# A minibinder against an Actinomycetes helix-turn-helix regulator

The surface covered on this target, a helix-turn-helix transcriptional regulator from Actinomycetes, combined a loop rich in glycine and arginine, a helix bearing acidic and aliphatic side chains, the turn after it, and the edge of another helix. An 80-residue minibinder lay across it. All structures and outcomes here were computed, and none rests on a binding measurement.

Target sequence: MEQRPDNRADIRDFLASRRAKITPEEVGLPSGGRRRVPGLRREEVAVLAGVSTEWYTRLEKGHISGVSEEVVEAVARALRLNEEERTYLFDLARAARPAHRAPAPRARADDRGGR

Starting binder: GLSKEEAEEVYQKLLEEISKILSNSDPDKNGKEQFDKFVELAKKHGLDKAVERLEKVKNSENPFQKGAILLFRAIYSESQ

In silico complex, binder last:
């Protein structure tokens, strides 16, 4: 049950891109500190999402297999994703999961007539 | 009050301290115990107004996100 490399790259590129574009002001953080990069620090996203920095960093590197929907929702909220972006992130998370082995993400991959 | 350089150092320390309080991988496991530690952090850093404001958000939607923002803002607003 290993996540595909292109799925990891898509997640990494998406999350890093959104983090770089969102400003501290948009999420209510102070803008007066020293900032060496545009957007939010990984530590700031992690705190806003309610998880550790180390864990968020692995997620941002594209390792989303086995991540709960609650975490995906929290990250979407922390990054102020709009509806389309949120749907895309959830789709990437679902694509990282084996469709045939568990009802999460759903039983759709096993949806044959008679269920 | 704190210089701008000192405020940034406290901000970075606050980021680390909050990260240690929060659940590693499950935001739904953050509960009363973790929120009480946010209040303790505000007291540790002398952020008296933040302590009062944390009480107002503790039962709101997304209290940990709101609480963290309050603490970060307080470093600059209360430390000037």

The binder met the target through helix 1, helix 4 and two loops. Each variant was made from the running best and compared with it. Substituted residues belong to the binder, and their contact partners to the target.

## P27A/R73E

Loop residue P27 rested on target G50, V71 and A74, while R73 in helix 4 hydrogen-bonded to the backbone of G28. The variant came out far behind in the prediction. Neither replacement kept a steady contact. Alanine lacks proline's rigid ring and glutamate cannot donate arginine's hydrogen bond, so either could have contributed.

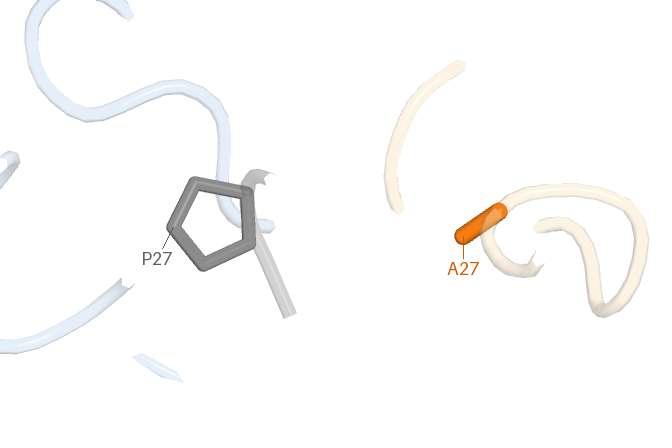
P27A, with the old binder laid onto the new pose and no target residue near enough to draw; close-ups show old side chains gray, new ones orange and target residues blue. Each close-up shows one of several predicted models, with close polar atoms joined by dashes; the text follows the consensus of the predictions, so the two can differ.

## P27Y

Here only the proline against target G50, V71 and A74 was replaced. The substitution was predicted to impair binding. Tyrosine found no lasting partner. Since neither a smaller nor a larger residue kept these contacts, proline's shape or its restraint of the loop probably mattered.

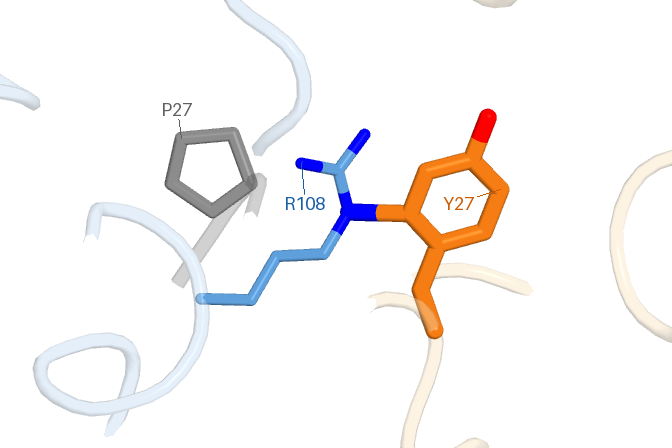
P27Y, with the old binder laid onto the new pose, and target R108.

## L22F/Q34K/Q65I

L22 in helix 1 lay against target V47 and G50, Q34 in helix 2 had no stable partner, and Q65 in helix 4 touched L48. This combination was predicted to bind far worse. The pose shifted: F22 met G50 and V51, K34 hydrogen-bonded to the G50 backbone, and I65 held no regular contact.

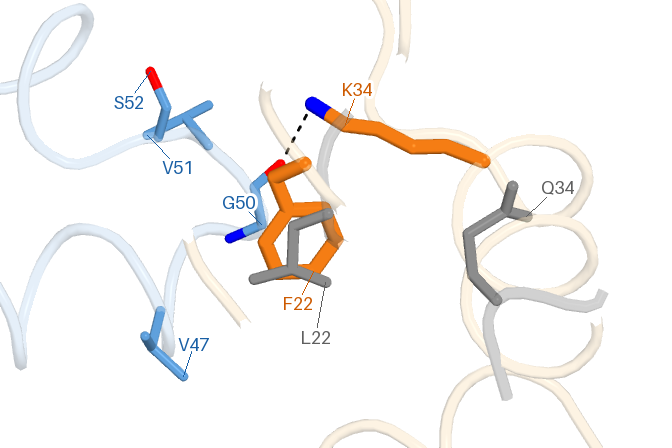
L22F and Q34K with target V47, G50, V51 and S52.

## L22F/Q34K

This variant again replaced the leucine on target V47 and G50 and the unengaged Q34, but retained Q65. It underperformed in silico, though less severely. F22 covered G50, V51 and S52, and K34 again bonded to the G50 backbone. The comparison implicated Q65I in the previous variant's additional loss, but did not separate the other two substitutions.

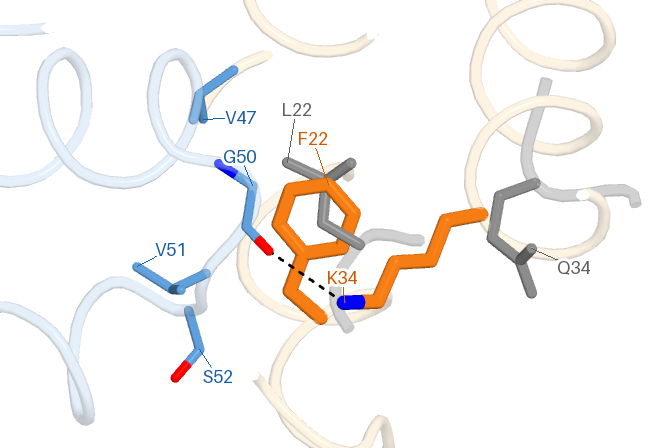
L22F and Q34K beside target V47, G50, V51 and S52.

## E8D/Q12D/A68V

In helix 1, E8 formed a salt bridge with target R41 and Q12 hydrogen-bonded to the same arginine; A68 in helix 4 only grazed V47. The variant came out ahead in the prediction and became the running best.

D8 bonded to the backbone of target G33. D12 bonded to the R34 backbone and formed salt bridges with R34 and R41, while V68 packed against V47 and L48. Short carboxylates plausibly suited the basic loop, and valine the hydrophobic patch, but their shares of the gain remained unresolved.

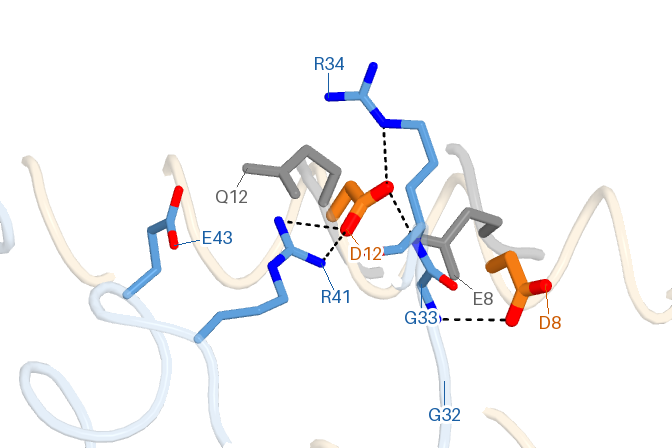
Q12D and E8D with target G32, G33, R34, R41 and E43.

## D8Q/Y11D/D12S

D8 and D12 held the target's basic loop. Between them, Y11 lay against P30, G32 and G33 and hydrogen-bonded to E44. Replacing all three was predicted to be strongly deleterious. No reliable pose emerged. Likely causes included the lost salt bridges, the missing aromatic ring and a new negative charge near target E44.

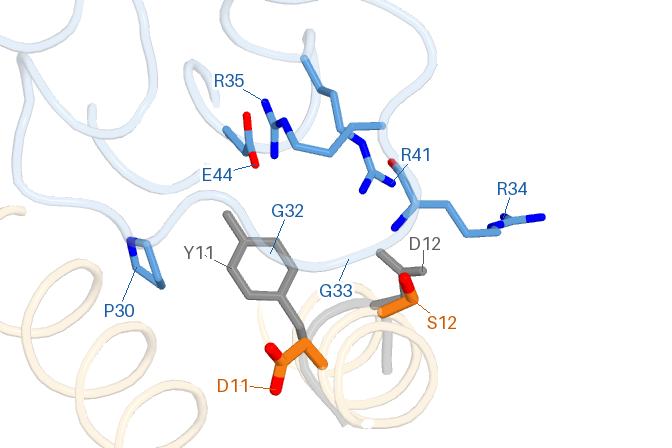
Y11D and D12S, laid onto the earlier design's pose, with target P30, G32, G33, R34, R35, R41 and E44.

## D36E

D36 in helix 2 made no persistent contact with the target. The substitution was predicted to be neutral and was not kept. Glutamate was equally unengaged, as might be expected of a conservative change outside the interface.

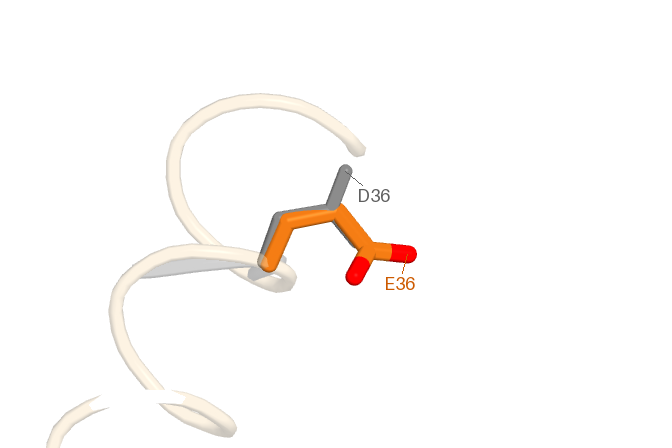
D36E, with no target residue close enough to draw.

## V68Y

V68 sat against target V47 and L48. With tyrosine there, the binder underperformed badly in silico. Y68 retained V47 but lost L48, suggesting that a space suited to valine could not accommodate a long ring with a polar tip.

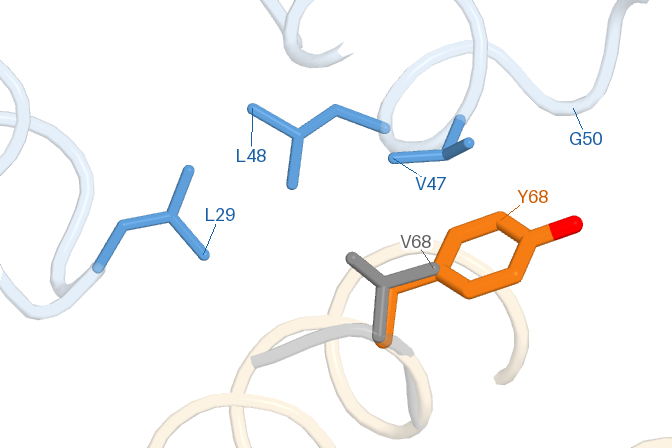
V68Y with target L29, V47, L48 and G50.

## L15K/Q65I

L15 in helix 1 packed against target E43, E44 and V47, and Q65 now hydrogen-bonded to the backbone of R77. The pair was predicted to impair binding severely. K15 gained a salt bridge with E43, but gave up E44 and V47 and approached the like charge of R41. I65 touched L48 and R77 without the hydrogen bond. The new ion pair apparently could not repay these combined costs.

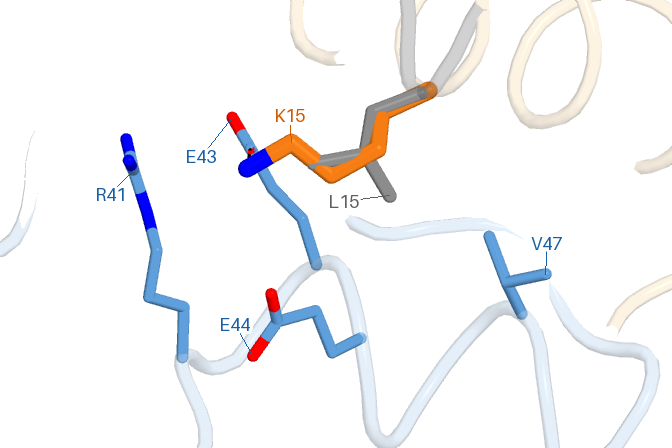
L15K with target R41, E43, E44 and V47.

## D8K/Y11R

D8 bonded to the backbone of target G33, and Y11 spanned the loop and E44. The prediction placed this variant far behind. It yielded no dependable pose. Two positive side chains beside an arginine-rich loop may have been repelled, and the loss of tyrosine's packing may also have counted.

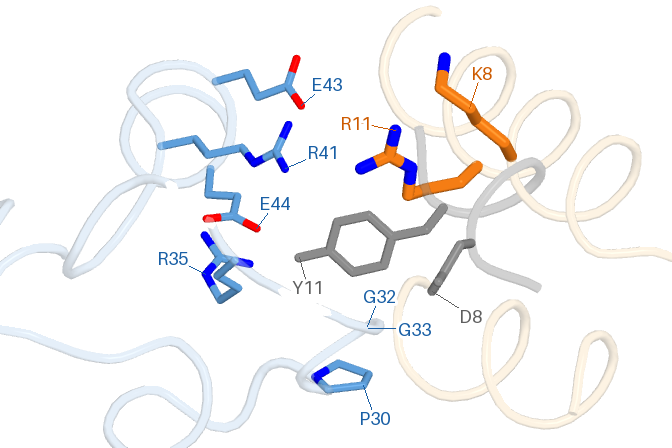
Y11R and D8K with target P30, G32, G33, R35, R41, E43 and E44.

## D12W/Q65N/F72E

D12 paired with target R34 and R41, Q65 bonded to the R77 backbone, and F72 in helix 4 covered L29 and P30. Much worse binding was predicted. The binder could not be placed with confidence. Removing the salt bridges, shortening the amide and charging a hydrophobic contact were all possible causes.

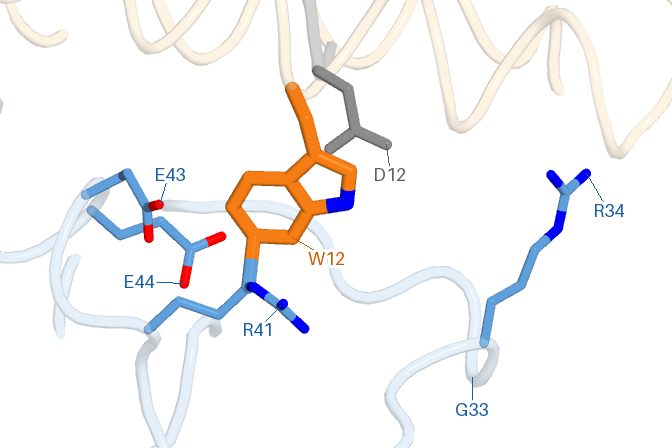
D12W with target G33, R34, R41, E43 and E44.

## S19V

S19 in helix 1 hydrogen-bonded to both the backbone and side chain of target T53. The variant came out level in the prediction, leaving the running best unchanged. Valine exchanged those bonds for packing against E43, so they were apparently replaceable.

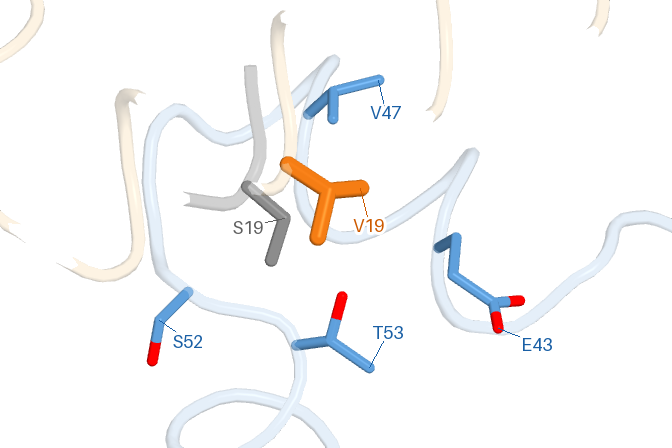
S19V with target E43, V47, S52 and T53.

## F72V/Y76F

In helix 4, F72 covered target L29 and P30, while Y76 touched P30 and G32 and bonded to the G33 backbone. The variant was predicted to bind worse. V72 kept both partners, albeit with a smaller side chain, and F76 kept only P30. Binder Y11 and D12 also lost packing against G33, suggesting a looser hold on the whole loop.

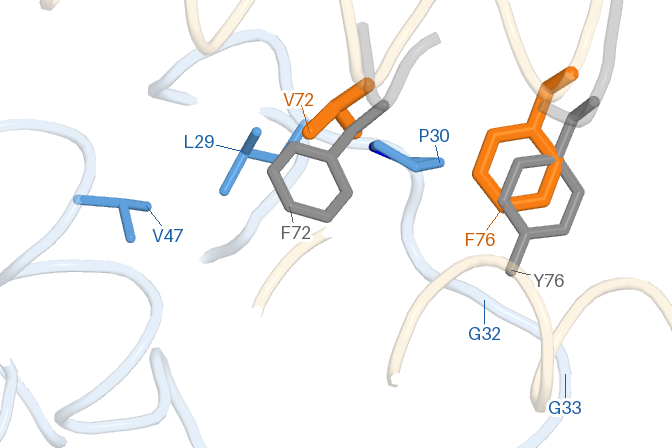
F72V and Y76F with target L29, P30, G32, G33 and V47.

## L22F

In the running best, L22 lay along target G50, V51 and S52. Phenylalanine alone outperformed it in silico and was carried forward. The ring kept those contacts and added V47, and binder N24 gained hydrogen bonds to S52 and E54.

A broad ring probably suited this turn, where glycine leaves the backbone exposed. Its earlier showing in L22F/Q34K might have reflected either the lysine or the different background.

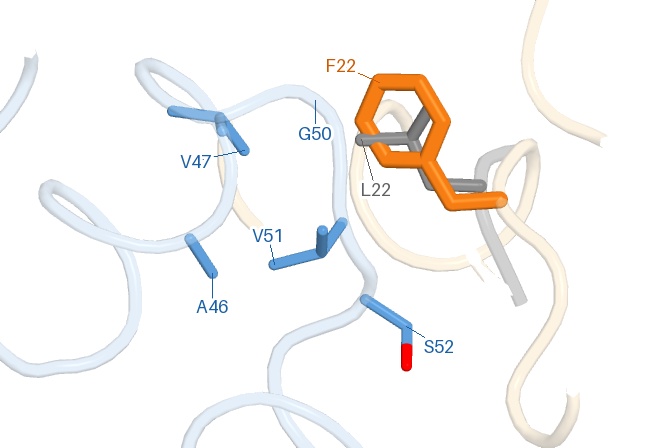
L22F with target A46, V47, G50, V51 and S52.

## Q34K/E52A/Q65I

Binder Q34 and E52, the latter in helix 3, had no steady partners; Q65 bonded to the backbones of target L48 and R77. The set was predicted to be highly deleterious. K34 reached the G50 backbone, A52 stayed uninvolved, and I65 merely packed against L48. Binder N24 also lost S52 and E54. Removal of the glutamine was a likely contributor, given its earlier cost.

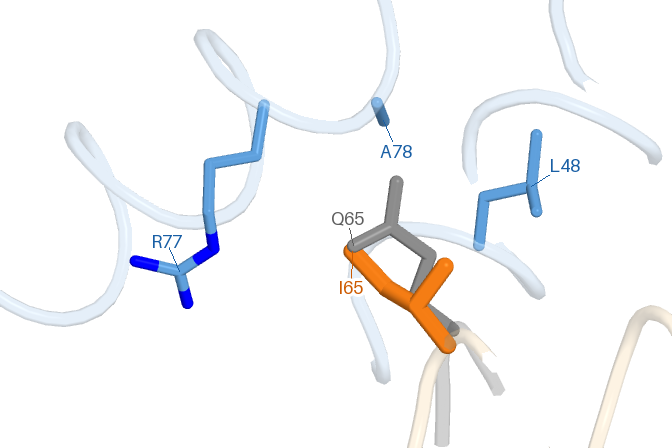
Q65I with target L48, R77 and A78.

## S19D/N24E

S19 hydrogen-bonded to target T53, and N24, at the end of helix 1, bonded to S52, E54 and R58. The pair was predicted to improve binding and became the running best. D19 preserved both bonds to T53, E24 had no lasting contact, and binder Q65 gained a bond to the R77 side chain. A carboxylate may have accepted the T53 bonds more strongly, but the contacts did not clearly explain the gain.

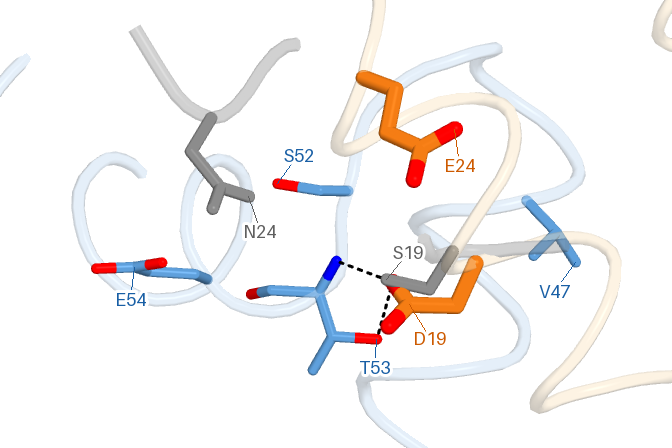
S19D and N24E with target V47, S52, T53 and E54.

## D12L/D19Y

D12 bonded to the backbone of target R34 and paired with R41, while D19 bonded to T53. This variant fell far behind in the prediction. L12 only touched G33, and Y19 leaned on S52 and T53 without hydrogen bonds. Because position 19 had tolerated valine, the lost charge at 12 was a reasonable suspect, although tyrosine's bulk could also have mattered.

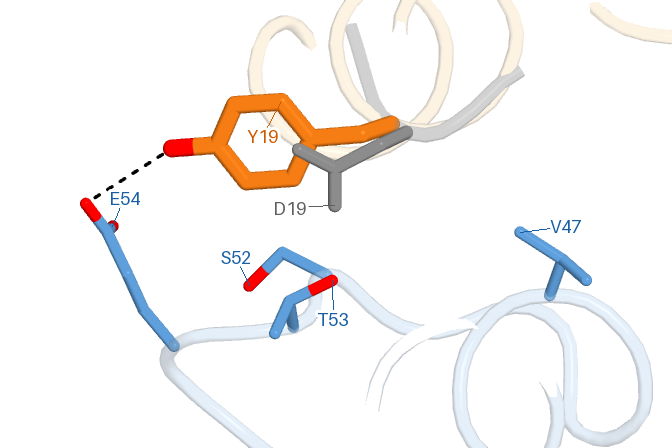
D19Y with target V47, S52, T53 and E54.

## The final design

The best design overall carried E8D/Q12D/S19D/L22F/N24E/A68V. It was predicted to bind far better than the starting binder, with a confidently modelled interface.

Final binder: GLSKEEADEVYDKLLEEIDKIFSESDPDKNGKEQFDKFVELAKKHGLDKAVERLEKVKNSENPFQKGVILLFRAIYSESQ

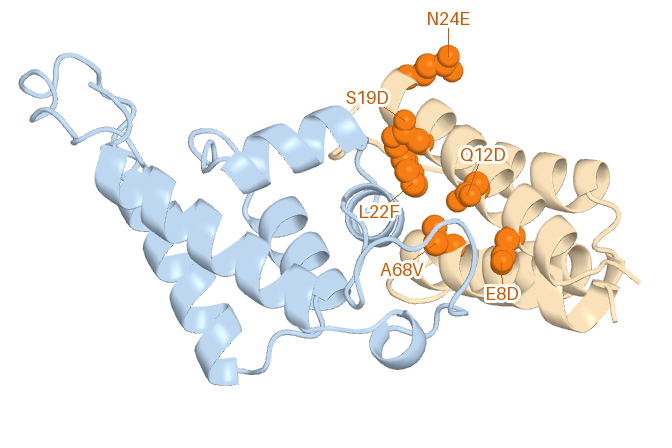
The final complex, with the target pale blue, the binder pale orange and side chains that differ from the start as orange spheres.

## What the target wants from a binder

At the target's basic loop, the predictions favored aspartates at binder positions 8 and 12, facing the G33 and R34 backbone and R41, with Y11 reaching E44. F72, R73 and Y76 lined the stretch from target G28 to P30. Support for these residues came from combined substitutions.

Around target V47 and L48, the preference was for fitted hydrophobic side chains: leucine at 15, compact valine at 68 and phenylalanine at 22, extending over the G50 turn. Proline was favored at 27, and glutamine at 65 beside target R77. Position 19 was more permissive, accepting serine, valine or aspartate near T53.

The predictions argued against tyrosine at 27 or 68 and isoleucine at 65. Less conclusively, they disfavored positive charge at 8, 11, 15 or 34, loss of the acid at 12, and trimming the aromatic side chains of helix 4.